Engineer: The target is 3-hydroxyacyl-ACP dehydratase from Vibrio taketomensis: MIRQLPLVTQVTRDEQICTLSMLIQPTLKYFRGHFDEFPILPGVVQLDWALHYAQDVFEQSFELCGMEVVKYQCPISPNTELLLELVWYRELNKLSFRYFDSQVSYSQGKVKLK

The starting minibinder is: GEKEELLEFMREIAETIENPNFVRQLKKLIKAAKKPSMSLDKLIEAFEALLRYLDPEDRRYARRRLNQLPFIQ

A model of the two together, with the target as the first chain:
Amino acid sequence: MIRQLPLVTQVTRDEQICTLSMLIQPTLKYFRGHFDEFPILPGVVQLDWALHYAQDVFEQSFELCGMEVVKYQCPISPNTELLLELVWYRELNKLSFRYFDSQVSYSQGKVKLK
Amino acid sequence: GEKEELLEFMREIAETIENPNFVRQLKKLIKAAKKPSMSLDKLIEAFEALLRYLDPEDRRYARRRLNQLPFIQ
């Protein structure tokens, strides 16, 4: 299956923290049928993108072995401009992700890596 | 019909649950559901997707109430 990605406009990174600025374009296939007339980004896609970008930015192959906490607080709709913050807790083998903008927290989670 | 009954239930949930973001999104869904392209099955699926944005206690309450509707299964 071919992954579709948001439009990333800026990446700020250091050793264990990365922040990506994103535009969630309406043409993403993930909105089709989810839901017609009421498009929202599926939660599983948010997790998939977080893992994808974490592997790219931290130059590491991550394998998910558990989810500790995932919270969805506000649906992400087409044309949302937001930030994805990734924090790699290297010594704990954990990754945290957070989708947010200056006014809204959309989702966040912490996952356990192998 | 069943779709109108579900919409009335959703309006009741919007007046009961104290979560402004959820209520805003639910009201948008109710408005979108007036279009014929949104079938009963799609509306149920969309409402269930929104339930994920509630804290666990409110989610359990809303899901229990949804399951009490005779056409939900």

Analyst: All structures and binding effects here are computed rather than measured, so they may be mistaken.

Engineer: What do the binder mutations L29I, K35S and A46V do?

Analyst: The mutant is predicted to bind worse, and its position on the target becomes uncertain. Originally, Leu29 rests against target Phe38, Ala46 meets target Phe35, and Lys35 forms a salt bridge with target Glu37. Serine gives up that charge pairing, and the branched isoleucine and valine may fit the rings less well. We keep the starting design.

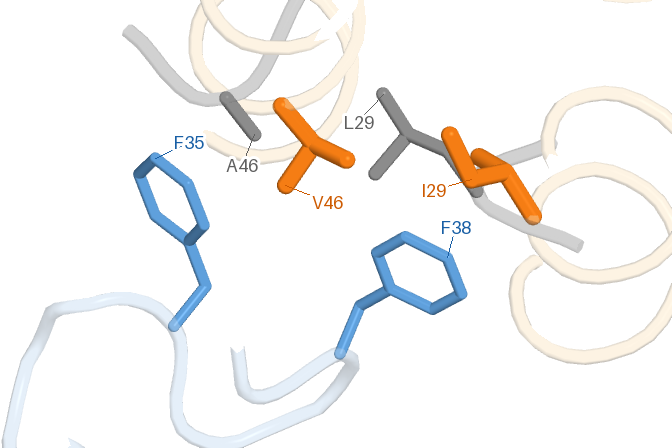
A46V and L29I beside target Phe35 and Phe38, with old side chains gray, new ones orange and target residues blue. The close-ups each come from a single predicted structure, whose polar contacts are dashed; the description keeps to bonds found in a majority of the models.

Engineer: How about Q25M, A46G and L50M?

Analyst: The calculation strongly disfavors them and yields no reliable complex. In the incumbent, Gln25 touches target Pro75 and Leu50 lies against target Phe38. Glycine removes the methyl group facing target Phe35 and tends to loosen helices, a plausible cost, though any of the three could be responsible.

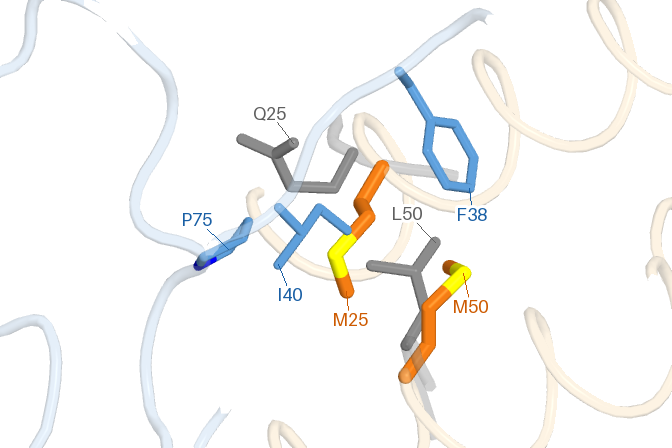
Q25M and L50M near target Phe38, Ile40 and Pro75.

Engineer: And K28R, K35E and Y53F?

Analyst: That mutant ranks worse. Arg28 only grazes target Phe38, where lysine made closer contact. Glu35 still touches target Glu37, but like charges replace the salt bridge, which probably hurts. Phe53 keeps tyrosine's contacts with target Tyr72 through Pro75, and binder Arg52 moves against Tyr72 without rescuing the result.

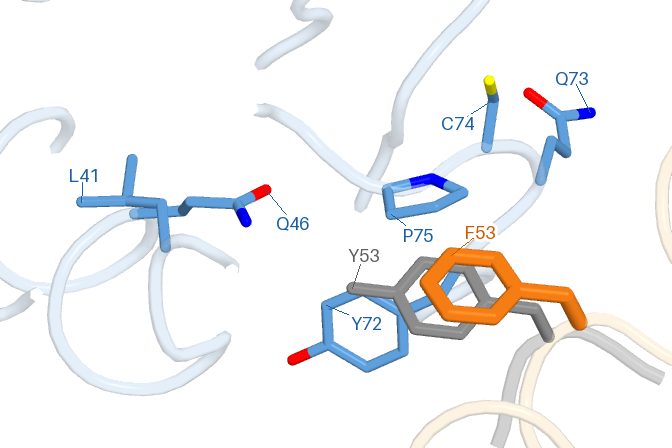
Y53F with target Tyr72, Gln73, Cys74 and Pro75.

Engineer: What if Y53F comes with Q25S instead?

Analyst: Predicted binding is again worse. Ser25 still meets target Pro75, and Phe53 covers the same residues as tyrosine, so the contacts don't explain the drop. Both mutants lack the tyrosine hydroxyl, which makes it a suspect, but its effect isn't isolated.

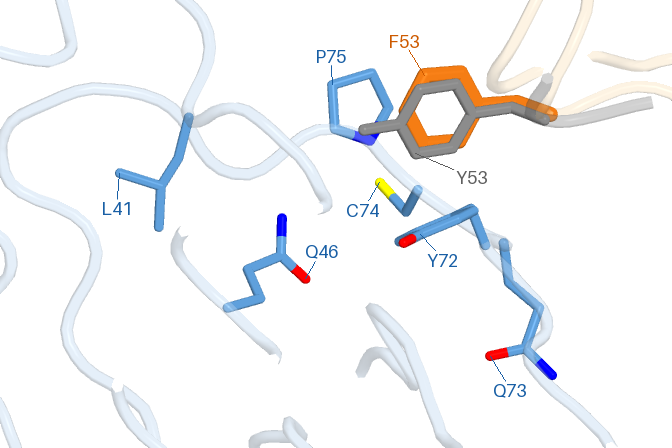
Y53F alongside target Tyr72 through Pro75.

Engineer: What happens with A32L and R52T?

Analyst: They rank far worse, with no dependable placement of the binder. The incumbent's Ala32 sits against target Glu37, while Arg52 only brushes target Tyr72. Leucine may crowd a spot suited to a methyl group, and threonine is less at home in a helix than arginine.

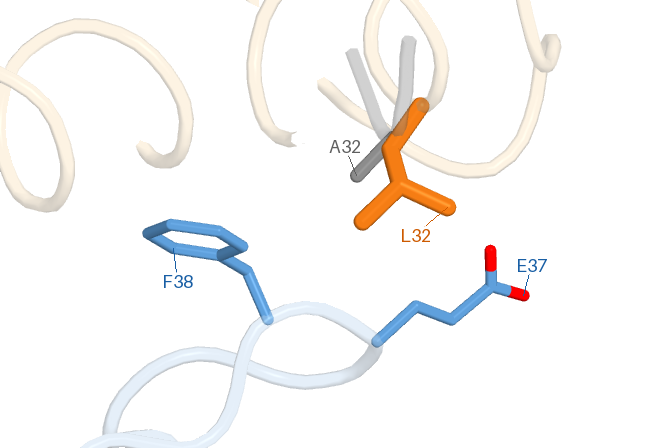
A32L next to target Glu37 and Phe38.

Engineer: How do K28R and M38Q fare?

Analyst: The pair is heavily disfavored, and the model cannot settle on a bound arrangement. Before the change, Lys28 leans on target Phe38, and the binder's loop residue Met38 skims target Asp36 through Phe38. Polar glutamine might disturb that loop, or arginine's broad tip might suit the ring poorly.

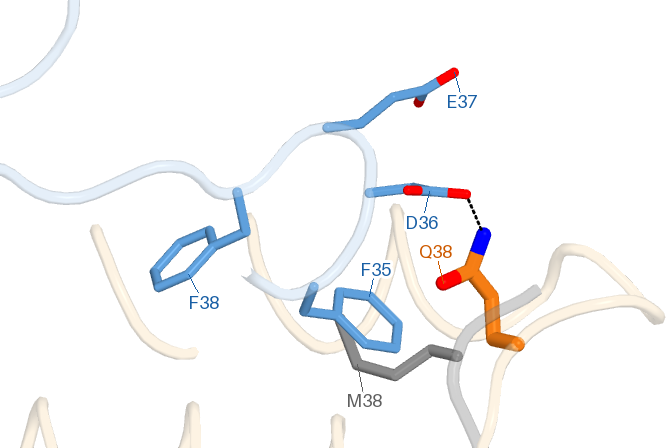
M38Q by target Phe35, Asp36, Glu37 and Phe38.

Engineer: What about L29A with S37N?

Analyst: This mutant is predicted to bind much worse, and its new contacts are too uncertain to read. Alanine removes most of the hydrophobic side chain that met target Phe38. Asparagine replaces the hydroxyl of Ser37, which hydrogen-bonds to target Glu37. Either loss could weaken the hold on that target loop.

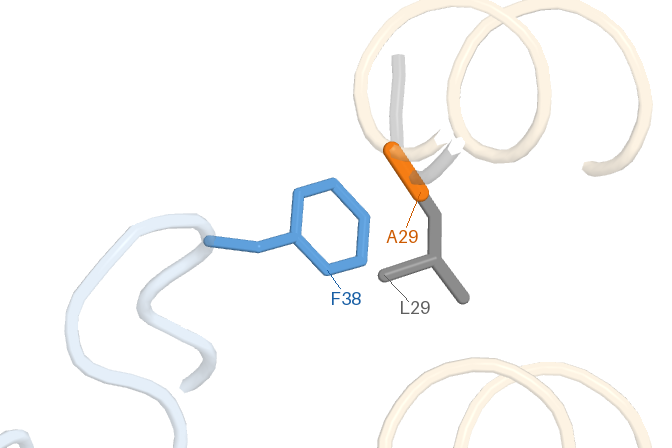
L29A facing target Phe38.

Engineer: And N21R with L50I?

Analyst: Those rank far worse, leaving the docking unresolved. The incumbent's Asn21 hydrogen-bonds to the backbone of target Gln73 and touches Cys74, an arrangement the much longer arginine may not reproduce. Isoleucine keeps position 50 hydrophobic, but changes the shape offered to target Phe38.

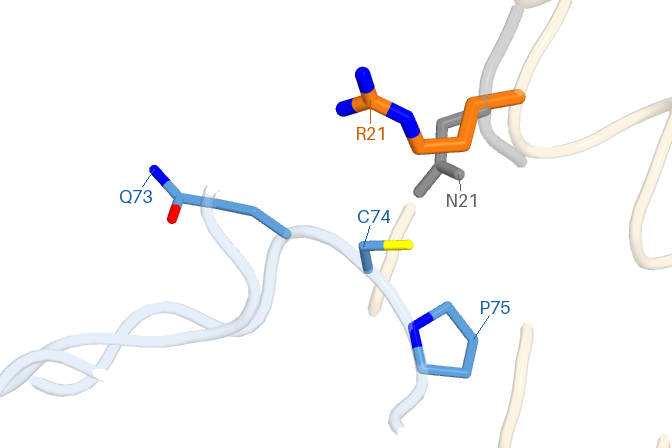
N21R near target Gln73, Cys74 and Pro75.

Engineer: What comes of Q25M and K42E?

Analyst: The calculation favors them, and this mutant becomes the incumbent. Met25 keeps the contact with target Pro75 and also reaches Phe38. Lys42 only grazed target Gly33 and Phe35, whereas Glu42 lies against Phe35 and hydrogen-bonds to the backbone of Asp36. The added contacts may outweigh having a negative charge near that aspartate, but I can't divide the credit.

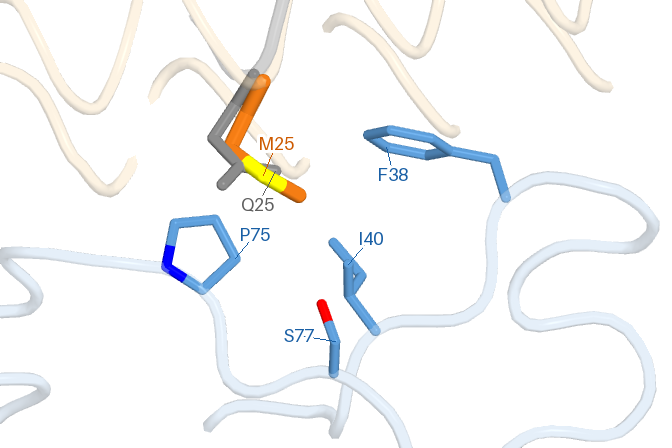
Q25M among target Phe38, Ile40, Pro75 and Ser77.

Engineer: From there, what do R52Y and Y53Q do?

Analyst: Predicted binding becomes far worse, with no trustworthy complex. Tyr53 spreads across target Tyr72, Gln73, Cys74 and Pro75, and glutamine lacks its broad, flat surface. A ring at position 52, where arginine hardly reaches Tyr72, apparently cannot substitute.

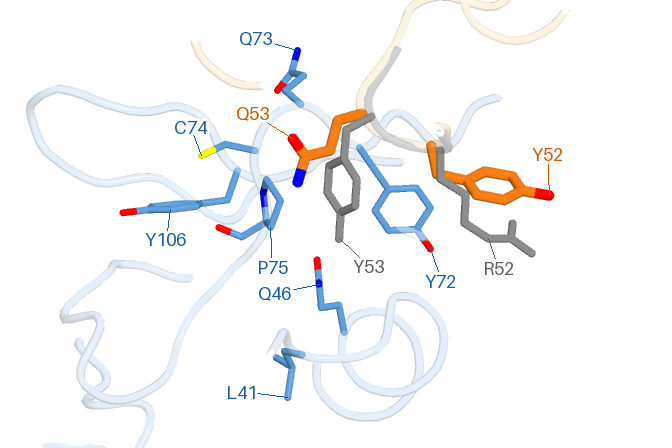
Y53Q and R52Y overlaid on the incumbent's pose, near target Tyr72 through Pro75.

Engineer: What about M25A and E42K?

Analyst: The ranking is essentially unchanged, so the incumbent stays. Ala25 touches target Pro75 but loses Phe38. Lys42 gives up the hydrogen bond to target Asp36 and returns to skimming Gly33 and Phe35. The recently gained contacts vanish at no clear cost, so they cannot fully explain the earlier improvement.

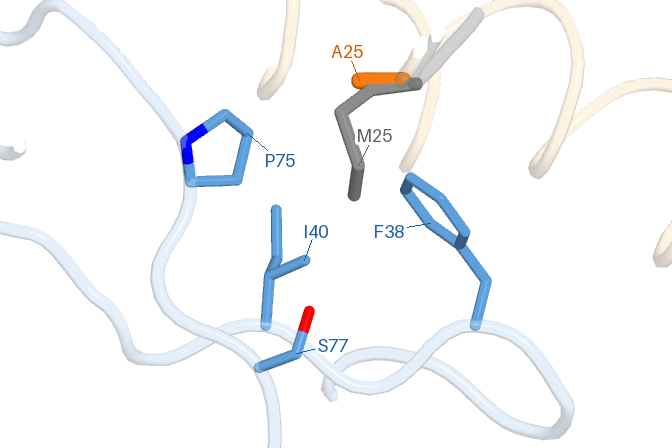
M25A with target Phe38, Ile40 and Pro75.

Engineer: How does the binder take K28Y and K35Y?

Analyst: That mutant is strongly disfavored and has no convincing bound position. Lys28 only lightly touches target Phe38 in this incumbent, while Lys35 pairs with target Glu37. Tyrosines remove both positive charges and add rigid bulk, which probably suits this acidic loop poorly.

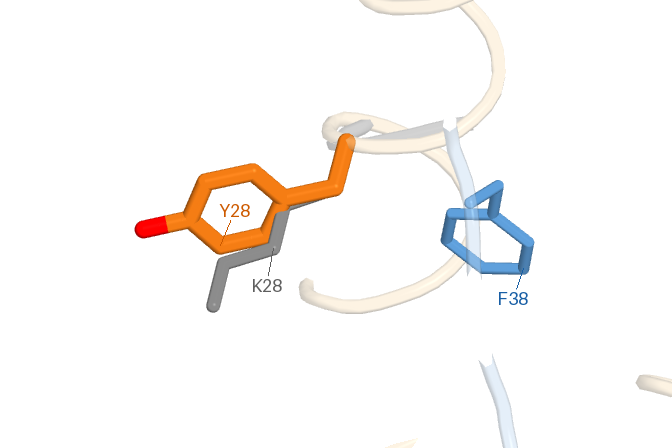
K28Y overlaid on the incumbent's pose, beside target Phe38.

Engineer: And M25S with K31R?

Analyst: They rank about level with the incumbent, which we keep. Ser25 retains target Pro75 and lets go of Phe38. Neither lysine nor arginine at binder position 31 makes lasting contact with the target. A long side chain at 25 appears dispensable.

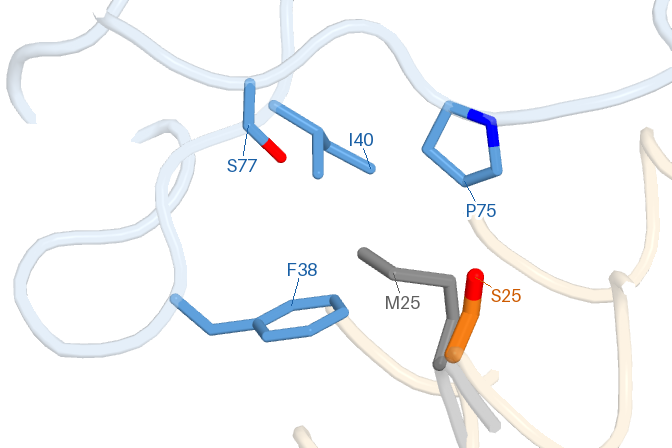
M25S near target Phe38 and Pro75.

Engineer: Suppose M25S is paired with R52E?

Analyst: This mutant is predicted to bind better and takes over as the incumbent. Ser25 again meets target Pro75 without reaching Phe38, and Glu52 brushes target Tyr72 just as arginine did. Since M25S made no clear difference alongside K31R, the charge reversal at 52 is the likelier cause, though the contacts don't show why.

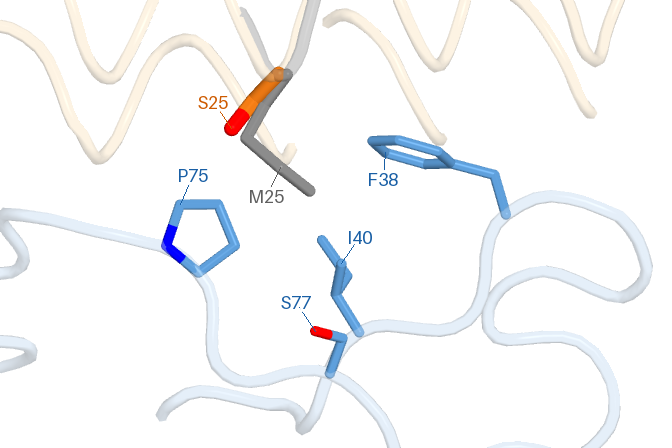
M25S with target Phe38, Ile40, Pro75 and Ser77.

Engineer: What about L29F, L50M and Y53R?

Analyst: Together they rank much worse, and the binding geometry is uncertain. Both leucines that meet target Phe38 change shape, while a flexible, charged arginine replaces the ring lying on target Tyr72 through Pro75. Either patch might be disrupted.

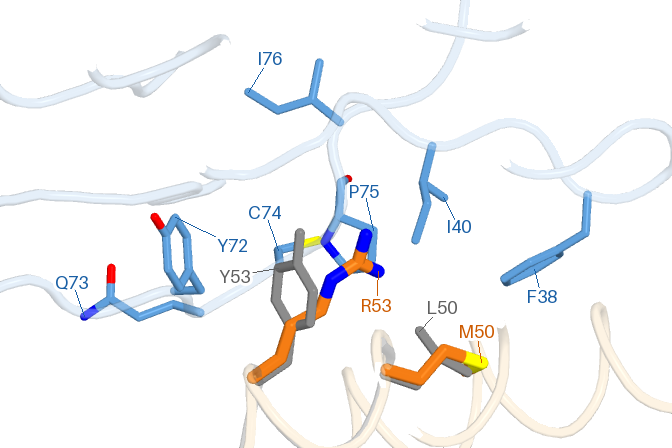
Y53R and L50M overlaid on the incumbent's pose, near target Phe38 and Tyr72 through Pro75.

Engineer: How do S37T, L43A and E45R turn out?

Analyst: They are favored by the calculation, and all three carry forward. Thr37 preserves the hydrogen bond to target Glu37 and adds close contact with it. Arg45 lies against target Phe35 as glutamate did, and a positive charge may better suit the ring and the acidic loop. Position 43 has no persistent target contact either way. Binder Met38 also closes on target Glu37, and Glu42 on target Asp36, suggesting a snugger fit overall.

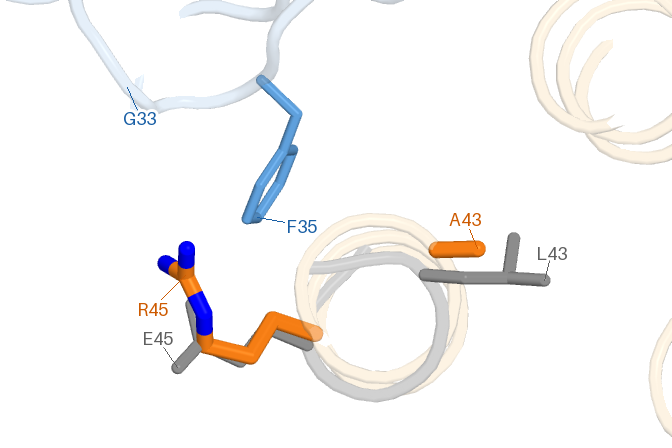
E45R and L43A near target Gly33 and Phe35.

Engineer: What do L29M and E42D do?

Analyst: The mutant ranks worse. Met29 still touches target Phe38, but binder Lys28 loses its contact there. The shorter Asp42 no longer hydrogen-bonds to target Asp36 or rests against it, yet remains near its negative charge. Repulsion without a compensating bond may be the problem, which would fit lysine having been tolerated here.

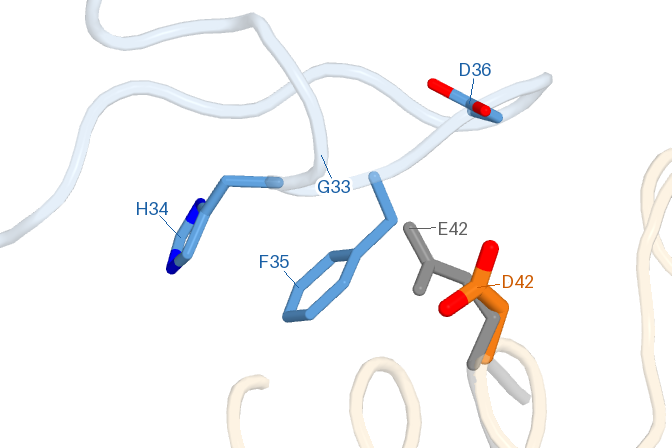
E42D by target Gly33, His34, Phe35 and Asp36.

Engineer: And P20E with T37S?

Analyst: Predicted binding is about the same, and the incumbent stands. Binder position 20 has no stable target contact with either residue. Ser37 keeps the hydrogen bond to target Glu37, although the extra packing from Thr37 and Met38 disappears. Threonine's methyl group therefore seems optional.

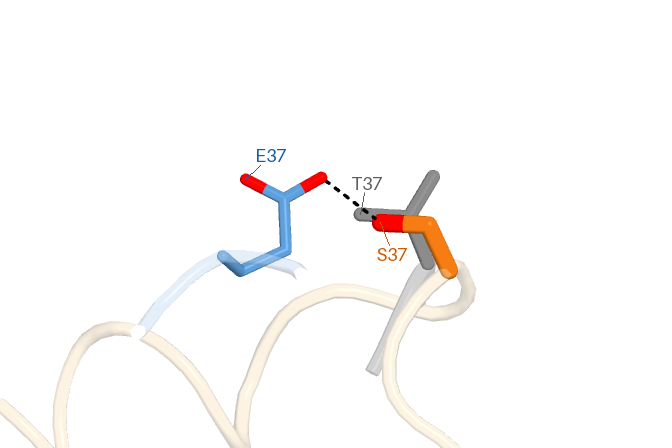
T37S beside target Glu37.

Engineer: Which design comes out best overall?

Analyst: The one carrying Q25S, S37T, K42E, L43A, E45R and R52E. It ranks far better than the start and has a confidently modelled interface. Its sequence is: GEKEELLEFMREIAETIENPNFVRSLKKLIKAAKKPTMSLDEAIRAFEALLEYLDPEDRRYARRRLNQLPFIQ

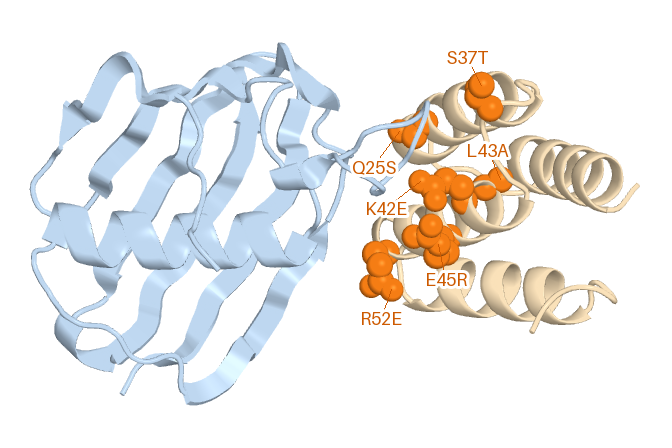
The final complex, with the target pale blue, the binder pale orange and side chains that differ from the start as orange spheres.

Engineer: So what does this target want from a binder?

Analyst: The predictions favor a close fit around target Phe35 and Phe38, using leucines at binder positions 29 and 50 and small alanines at 46 and 49, flanked by Lys28 and Arg45. Target Glu37 is met by a positive Lys35, a small Ala32 and a serine or threonine hydroxyl at 37. Binder Tyr53 covers target Tyr72 through Pro75, and every mutant replacing it ranks worse.

There is more freedom at binder position 25, where serine, alanine or methionine can meet target Pro75. At 42, glutamate reaches the backbone of target Asp36 and lysine appears tolerated, while glutamate is the tentative preference at 52.

The calculations argue against reshaping the leucines, enlarging Ala32 or Ala46, removing Lys35's charge, or shortening Glu42 to aspartate. Because the mutations come in groups, these preferences are inferred from combinations.